# Designing a nanobody against an ASCH domain protein

The target is an ASCH domain-containing protein from cyanobacteria (Cyanophyceae), and the sequence shown may be a single domain of it.

Target sequence: MVASNFKKQFAPLIESGQKQQTIRAPRKNRHAIAGETIQIYTGMRTKACTKLIAPDPLCVASLKIKIDGSEVSIEGVFLNELERQRLAIADGFDSYDKLASFFEPRMPFEGVLIAWGEWGPYWTAF

The site combines strands, loops and part of a helix, and offers both hydrophobic and charged side chains. The binder is a nanobody, with three variable loops (CDR1, CDR2 and CDR3) on a conserved framework.

Starting nanobody: EVQLVESGGGVVQPGGSLRLSCVASRIISRLIVMAWYRQTPGNQRDWLATIYYSGRADYADSVKGRFTVSRDNAKNTVYLQMNSLRPEDTALYYCRDEYNGYWGQGTLVTVSS

Backbone model:
């Protein structure tokens, strides 16, 4: 139902199931919500377009996320240092510093974390 | 370890109602996104509803209007109110902490005359 395009560098992580989430800016056309299937591609709108997951996975969560420097909140809940690190690894980065660098030109960032499949970044209770 | 415990399952006649509870361990201090699923023997788990920290919720078309998910943050608990139950609602019902990736053990609901 909702299609999402990914940079080629994330394709192996998505195909292996290591990456089961993405962080996107808001759009006029809404992002996937829980209960909808997600069509996941690399190279969308090109001759190299490739579907990365079949069958199309179920969106299990669509979470409001804010990122500003070392401050991250999900659904209004602020993450500690360990949780930020786990978020980054789940999103396909080596560390939170790498994720933060990726988003730095767009900070303060407000958007949506979209999750699918057997998603669970294993956040410990505080 | 994170632990979720469902309760409230049982036997009910068609048209009846049940209220399921999912109590999370104190280790899970915040239920950021929680969901209900159900499963019949030999089938994959079917997603039913998702509830977010704010209380906003999403529902599968098959249960929209009949099932309501709610939460009590003070009790670290999520509920599934099931009304107008039908024989095809017979299943093992699971809650899941979608954010942490944990499943409960399930509670059995049987809708039979």
């Amino acid at each position: 139902m909702v299609a999402s395009n990914f940079k080629k560098q994330f394709a192996p992580l998505i195909e292996s199931g290591q990456k089961q989430q993405t962080i996107r800016a808001p759009r006029k056309n809404r992002h996937a919500i829980a209960g909808e299937t997600i069509q996941i591609y690399t190279g969308m709108r090109t001759k190299a377009c490739t579907k990365l997951i079949a069958p199309d996975p179920l969106c299990v969560a669509s979470l409001k996320i804010k990122i500003d420097g070392s401050e991250v909140s999900i659904e209004g809940v602020f993450l500690n240092e360990l949780e930020r690190q786990r978020l980054a690894i789940a999103d396909g980065f080596d560390s939170y510093d790498k994720l933060a660098s990726f988003f730095e030109p767009r900070m303060p960032f407000e958007g949506v974390l979209i999750a699918w499949g057997e998603w669970g970044p294993y956040w410990t209770a505080f | 370890e994170v632990q979720l415990v469902e309760s409230g399952g049982g036997v009910v006649q068609p048209g009846g109602s049940l209220r399921l509870s999912c109590v999370a361990s104190r280790i899970i201090s915040r239920l950021i996104v929680m969901a209900w699923y159900r499963q019949t023997p030999g089938n994959q788990r079917d997603w039913l509803a998702t509830i977010y920290y704010s209380g906003r919720a999403d529902y599968a078309d098959s249960v929209k209007g009949r099932f309501t998910v709610s939460r009590d943050n003070a009790k670290n608990t999520v509920y599934l109110q099931m009304n107008s139950l039908r024989p095809e609602d017979t299943a093992l019902y699971y809650c899941r902490d979608e954010y942490n990736g944990y499943w409960g053990q399930g509670t059995l609901v049987t809708v039979s005359s």

Numbering is sequential along each chain and follows no antibody scheme. At the start, CDR1 meets target L63, V77 and E83, CDR2 lies by target S62 and E75, and CDR3 rests on target W119 and W123.

All structures and effects on binding here are a computer model's informed guesses, not measurements. Each design is made from the best design so far and compared with it.

## Design 1: I32V

Binder I32, in CDR1, rests against target E75 and V77. Status of I32V: predicted affinity diminished versus the starting design. No reliable pose emerges. Valine is one carbon smaller, so it may fall short of the surface that isoleucine covers. I32 stays.

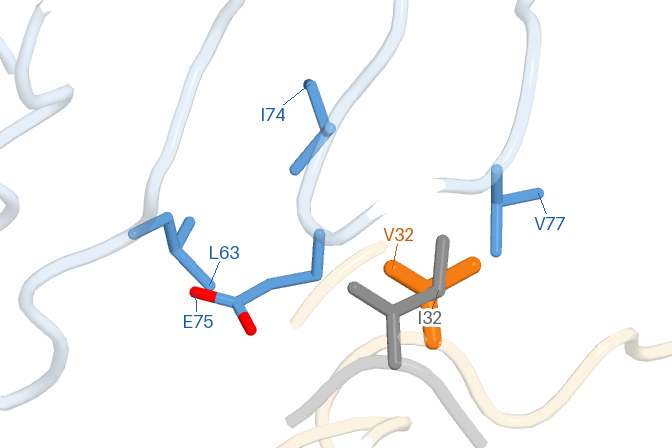
I32V, with the old side chain in gray, the new one in orange, and target L63, I74, E75 and V77 in blue. In every panel, a dashed line is a polar contact in that particular model; the text follows the consensus of the predictions, so the two can differ.

## Design 2: V33I

Next along CDR1, V33 contacts target L63. In silico, V33I should sharply lower affinity for the target. The binding geometry is uncertain, but one reading is that the space beside that leucine cannot take an extra carbon. V33 stays.

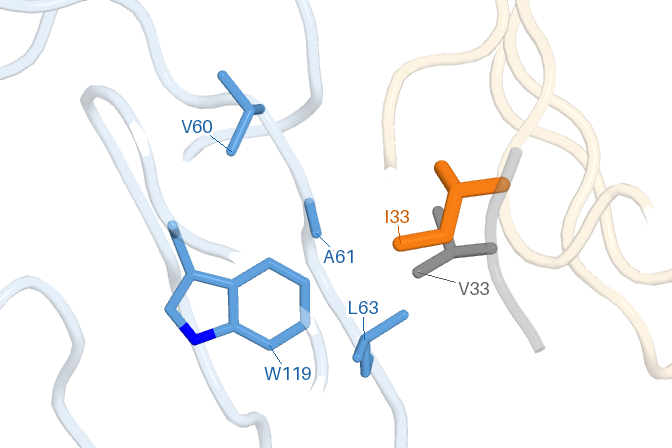
V33I among target V60, A61, L63 and W119.

## Design 3: Y99R

Binder Y99, in CDR3, lies against target W119 and W123. The Y99R variant is predicted to leave this binder much less able to bind the target. The model cannot place it reliably. A flexible, charged side chain is probably a poor substitute for a ring on this hydrophobic surface, and the replacement is dropped.

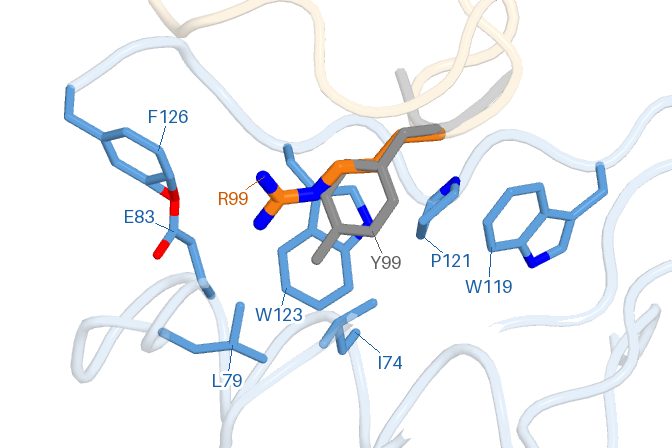
Y99R laid onto the earlier design's pose, with target I74, L79, W119 and W123.

## Design 4: S29E/N100Y

Binder S29, in CDR1, has no consistent partner, while N100, in CDR3, grazes target G120, W123 and T124. Status of S29E/N100Y: computed affinity diminished, and neither replacement is kept. Without a trustworthy pose, the added charge and the added bulk are both possible causes.

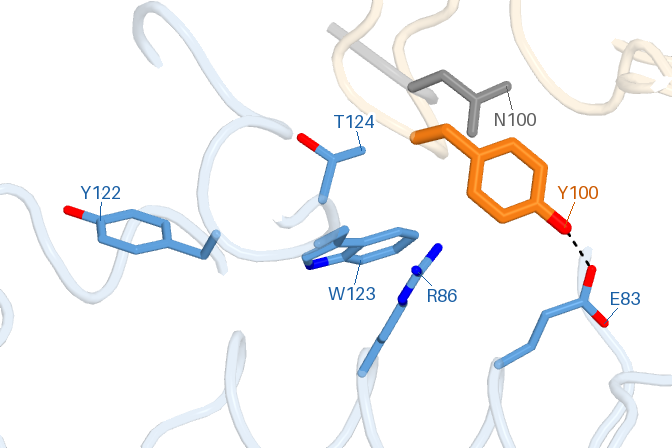
N100Y with target E83, R86, W123 and T124.

## Design 5: I27V/R56Y

Binder I27, in CDR1, makes no lasting contact. R56, in CDR2, hydrogen-bonds to the backbone of target S62 and forms a salt bridge with target E75, though it sits near the like charge of target K64. In silico, I27V/R56Y should greatly lower affinity. No clear pose results. Losing the arginine's polar bonds is the likelier cause, but neither replacement is tested alone. Both are dropped.

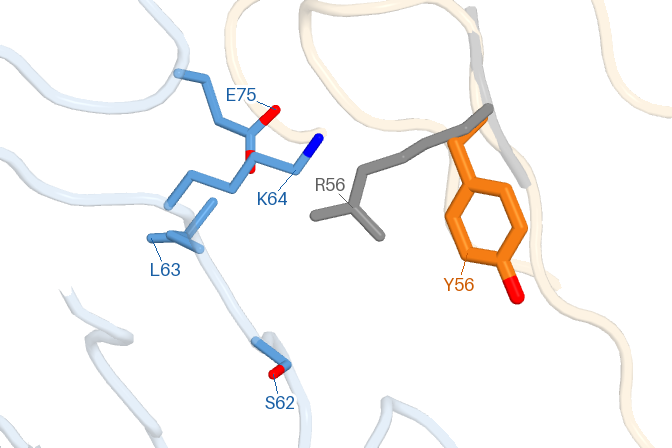
R56Y laid onto the earlier design's pose, with target S62, L63, K64 and E75.

## Design 6: D58V

Binder D58, in CDR2, touches target A34. The D58V variant is expected to leave the nanobody less able to bind. Valine keeps that contact, but binder Y52 loses target A61, and binder R56 is no longer near target K64. The replacement may therefore shift how CDR2 sits. D58 stays.

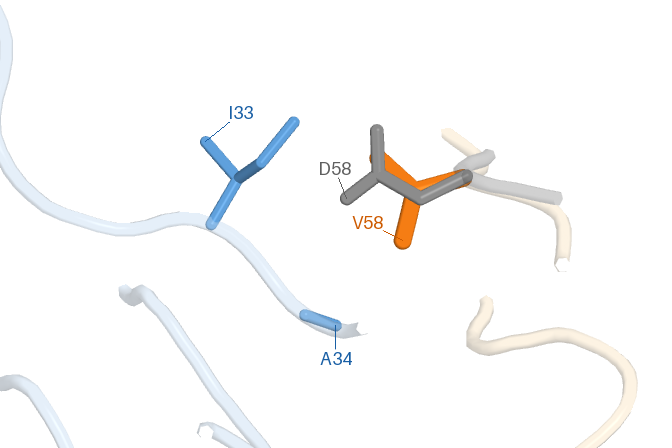
D58V beside target I33 and A34.

## Design 7: R96S

Binder R96, in CDR3, hydrogen-bonds to the backbone of target W119. Status of R96S: modelled affinity diminished. Serine finds no regular partner, presumably because it is too short to reach that backbone. R96 stays.

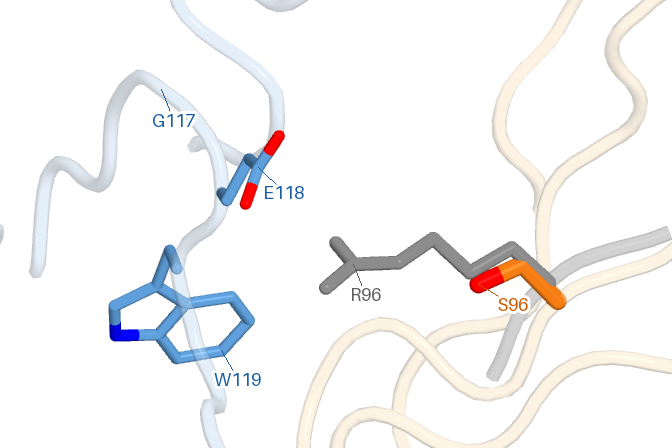
R96S with target G117, E118 and W119.

## Design 8: D58F/Y99I

Binder D58 meets target A34, and binder Y99 meets target W119 and W123. In silico, D58F/Y99I should lower affinity. The pose is unresolved. Removing the aspartate is already unfavorable in D58V, so this pair cannot show whether isoleucine suits binder position 99. Neither is kept.

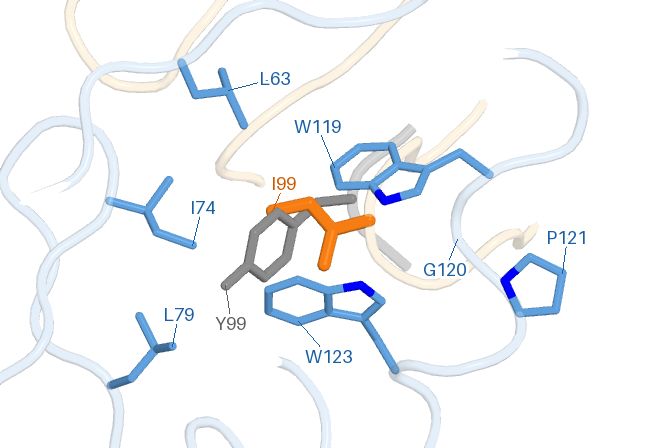
Y99I with target I74, L79, W119 and W123.

## Design 9: S54G/Y99K

Binder S54, in CDR2, only brushes target E75, while binder Y99 lies on target W119 and W123. The S54G/Y99K variant is predicted to be less able to bind and is set aside. It has no dependable pose. As with Y99R, a positive charge may suit this surface poorly, although glycine could also loosen CDR2.

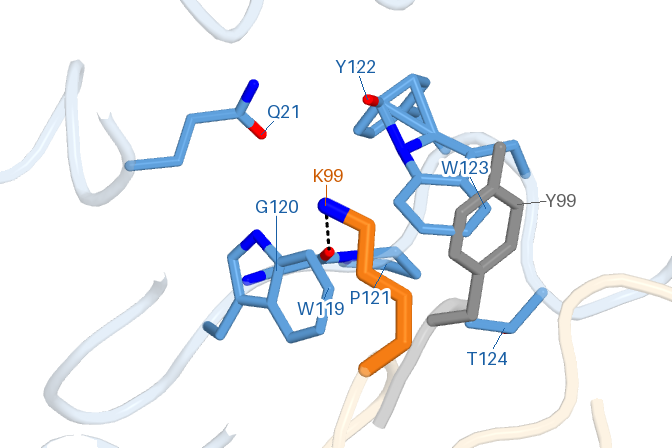
Y99K with target W119, P121, Y122 and W123.

## Design 10: R96F/E98D

Both CDR3 residues engage target W119: binder R96 bonds to its backbone, and binder E98 leans against it. Status of R96F/E98D: predicted affinity greatly diminished, so the starting design remains the best so far. The new contacts are uncertain. Phenylalanine, like serine, cannot reproduce the arginine's hydrogen bond, and the shorter acid may add to the loss.

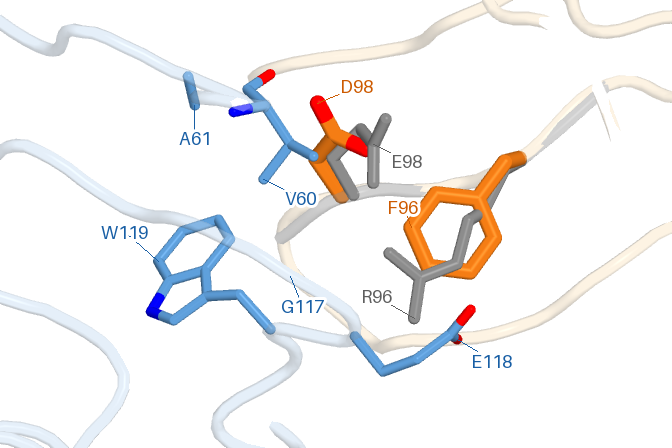
R96F/E98D laid onto the earlier design's pose, with target G117, E118 and W119.

## Design 11: Y53R

Binder Y53, in CDR2, sits against target V77. In silico, Y53R should raise affinity for the target, and it is carried forward. Arginine keeps the contact with that valine, while binder R30 loses its hydrogen bond to the backbone of target F78. These contacts do not explain the gain. A positive charge may be welcome near target E75, though no new salt bridge appears.

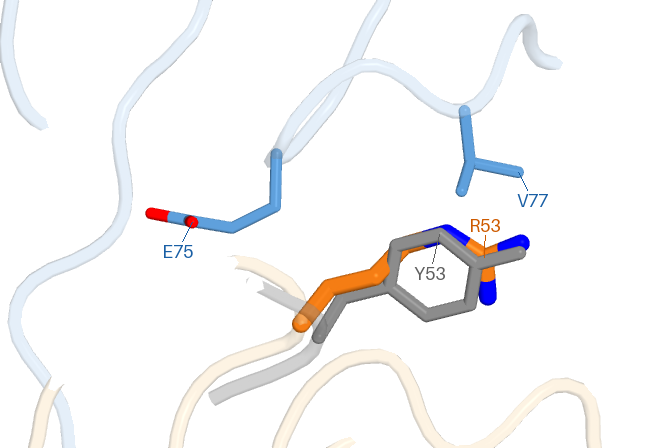
Y53R beside target E75 and V77.

## Design 12: V33Y/Y102S

Binder V33 contacts target L63, and Y102, in CDR3, skims target W123. The V33Y/Y102S variant is expected to be far less able to bind than the Y53R design. The model settles on no pose. Crowding by tyrosine would agree with V33I, though Y102S may contribute. Both are dropped.

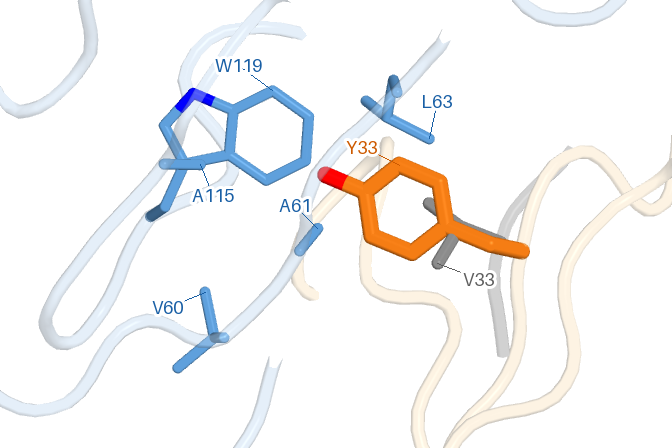
V33Y laid onto the earlier design's pose, with target V60, A61, L63 and W119.

## Design 13: Y52A/Y99F

Binder Y52, in CDR2, covers target A61, S62, L63 and E75 and hydrogen-bonds to the serine's backbone. In the best design so far, binder Y99 now touches target I74 and Y122. Status of Y52A/Y99F: predicted affinity improved, and both replacements join Y53R.

Binder A52 touches only target E75, while binder F99 nestles among target I74, L79, E83, L87 and W119. CDR1 adjusts too: R30 regains its bond to target F78, I32 trades target E75 for I74 and E83, and both leave target V77. Removing the hydroxyl may let the ring sit in a mostly hydrophobic patch, and alanine may give the nanobody room to resettle. Neither replacement can be credited alone.

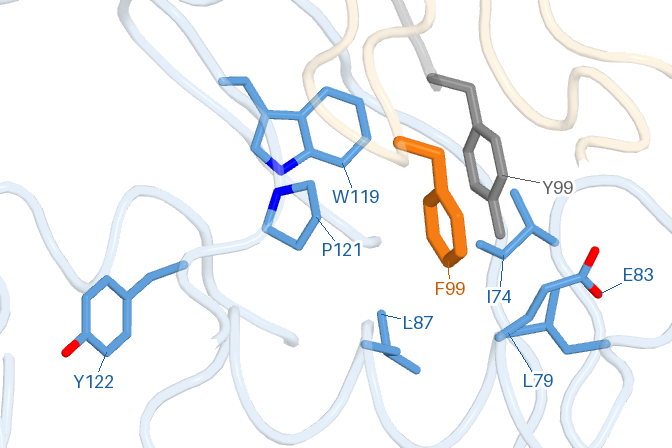
Y99F among target I74, L79, E83, L87 and W119.

## Design 14: V33G

Binder V33 now touches target W119 as well as L63. In silico, V33G should severely lower affinity. No reliable complex is found, but glycine presumably leaves a gap against these hydrophobic residues. Taken with the larger replacements, this suggests a space closely fitted to valine, which stays.

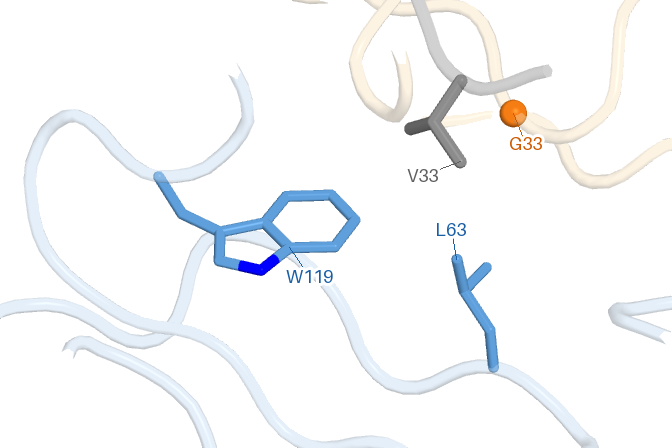
V33G with target L63 and W119.

## Design 15: S54H/E98P

Binder S54 now rests on target E75, and binder E98 on target W119. The S54H/E98P variant is predicted to leave this binder better able to bind the target, and both replacements are carried forward.

Histidine reaches target V77, and proline keeps the tryptophan contact. Framework Y37 gains a hydrogen bond to the backbone of target G117 and a contact with target E118, whose backbone now bonds to binder R96. In exchange, binder I32 loses target I74, and binder F99 loses target E83 and L87. Proline may stiffen CDR3 in a useful shape, and histidine may cover more surface, but their shares are unknown.

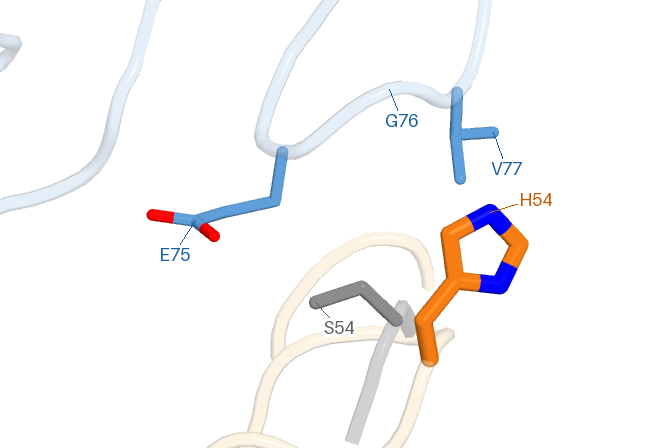
S54H with target E75, G76 and V77.

## Design 16: D58N

Binder D58 still touches target A34. Status of D58N: computed affinity diminished versus the best design so far, so aspartate stays. Asparagine holds the same contact. Binder I32 regains target I74 and binder F99 regains target L87, but binder H54 loses target V77. Since asparagine is nearly the same shape as aspartate, the negative charge may matter, though the contacts reveal no partner for it.

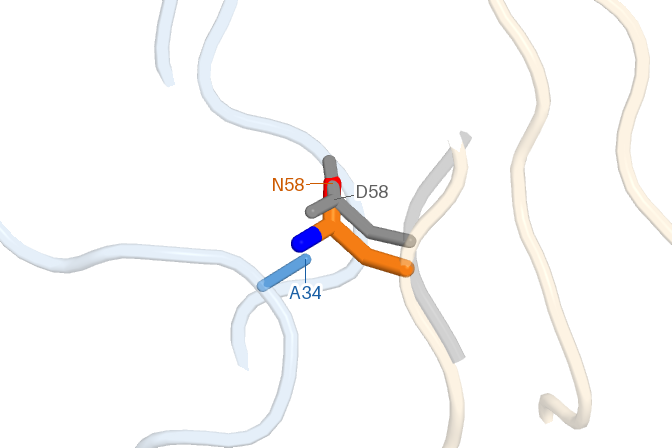
D58N beside target A34.

## Design 17: A57T

Binder A57, in CDR2, has no persistent contact with the target. In silico, A57T should not appreciably alter affinity, and it is not adopted. Threonine also lacks a partner, which probably explains the tolerance. The backbone of binder I28 gains a hydrogen bond to target R86, and binder F99 touches target L87, without evident benefit.

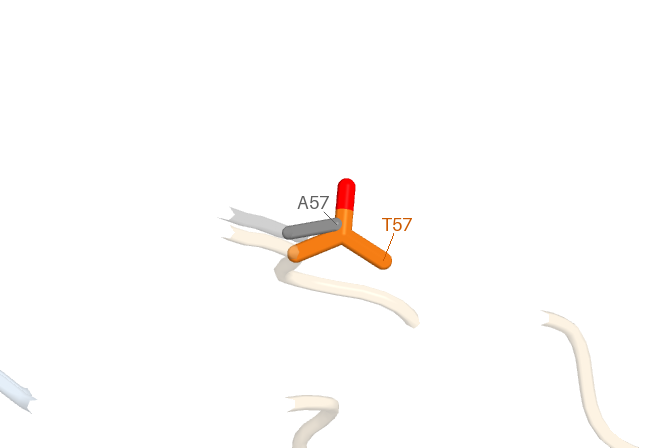
A57T, with no target residue close enough to be drawn.

## Design 18: A52L/P98D

Binder A52 contacts target E75, and binder P98 contacts target W119. The A52L/P98D variant is expected to be much less able to bind, and it is dropped.

Both contacts persist, and leucine also reaches target L63, which binder V33 loses. Binder I32 moves from target L79 and E83 to V77. Binder H54 gains a hydrogen bond to target E75, and binder F99 touches target E83. Leucine may displace the valine, or aspartate may sit poorly against tryptophan, as could also be true in R96F/E98D.

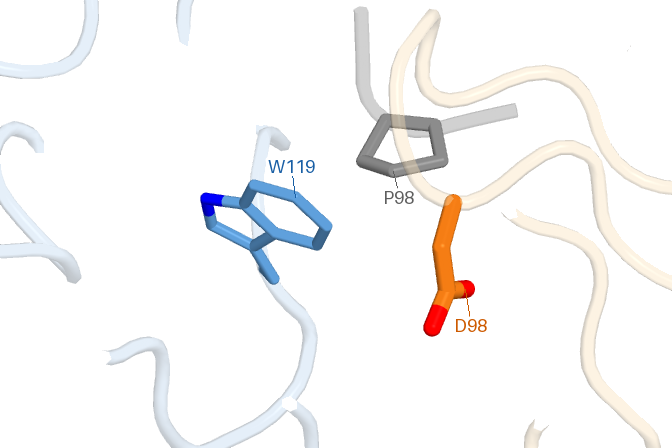
P98D beside target W119.

## The final design

The best design overall is design 15, which carries Y52A/Y53R/S54H/E98P/Y99F. Its predicted binding is far better than that of the starting nanobody, and its interface is modelled with confidence.

Final nanobody: EVQLVESGGGVVQPGGSLRLSCVASRIISRLIVMAWYRQTPGNQRDWLATIARHGRADYADSVKGRFTVSRDNAKNTVYLQMNSLRPEDTALYYCRDPFNGYWGQGTLVTVSS

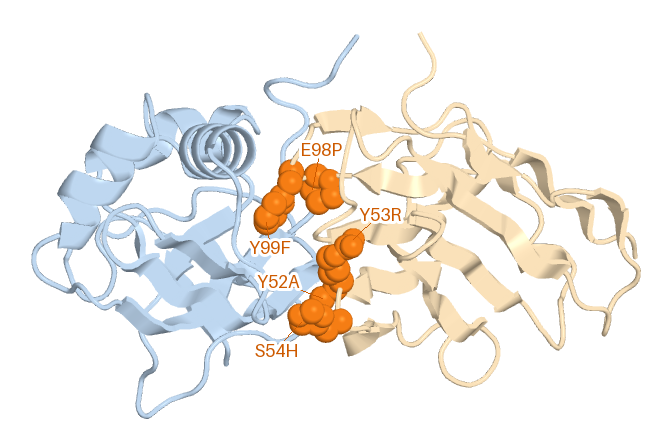
The final complex, with the target in pale blue, the binder in pale orange, and side chains that differ from the start as orange spheres.

## What this target wants from a binder

The predictions favor closely fitted hydrophobic side chains. These are valine at binder position 33 against target L63 and W119, isoleucine over valine at binder position 32, and an uncharged ring at binder position 99, where phenylalanine meets target I74, L79 and L113.

Around them, long hydrogen-bond donors appear to suit the target's acids and exposed backbone. Binder R96 reaches the backbone of target E118, W119 and G120, while binder R56 and R30 pair with target E75 and E83, respectively. The framework also takes part, although it is never varied: binder Y37, R45 and W103 gather at target E118, and binder W47 covers target A34, G35, L58 and V60.

Elsewhere on the binder, the predictions favor arginine at 53 and aspartate at 58. Alanine at 52 with phenylalanine at 99, and histidine at 54 with proline at 98, are supported only as pairs.

The predictions argue against resizing binder position 33, placing a positive charge at 99, or giving up R96 or D58. On the weaker evidence of paired replacements, they also discourage losing binder R56 and introducing leucine at 52 or aspartate at 98.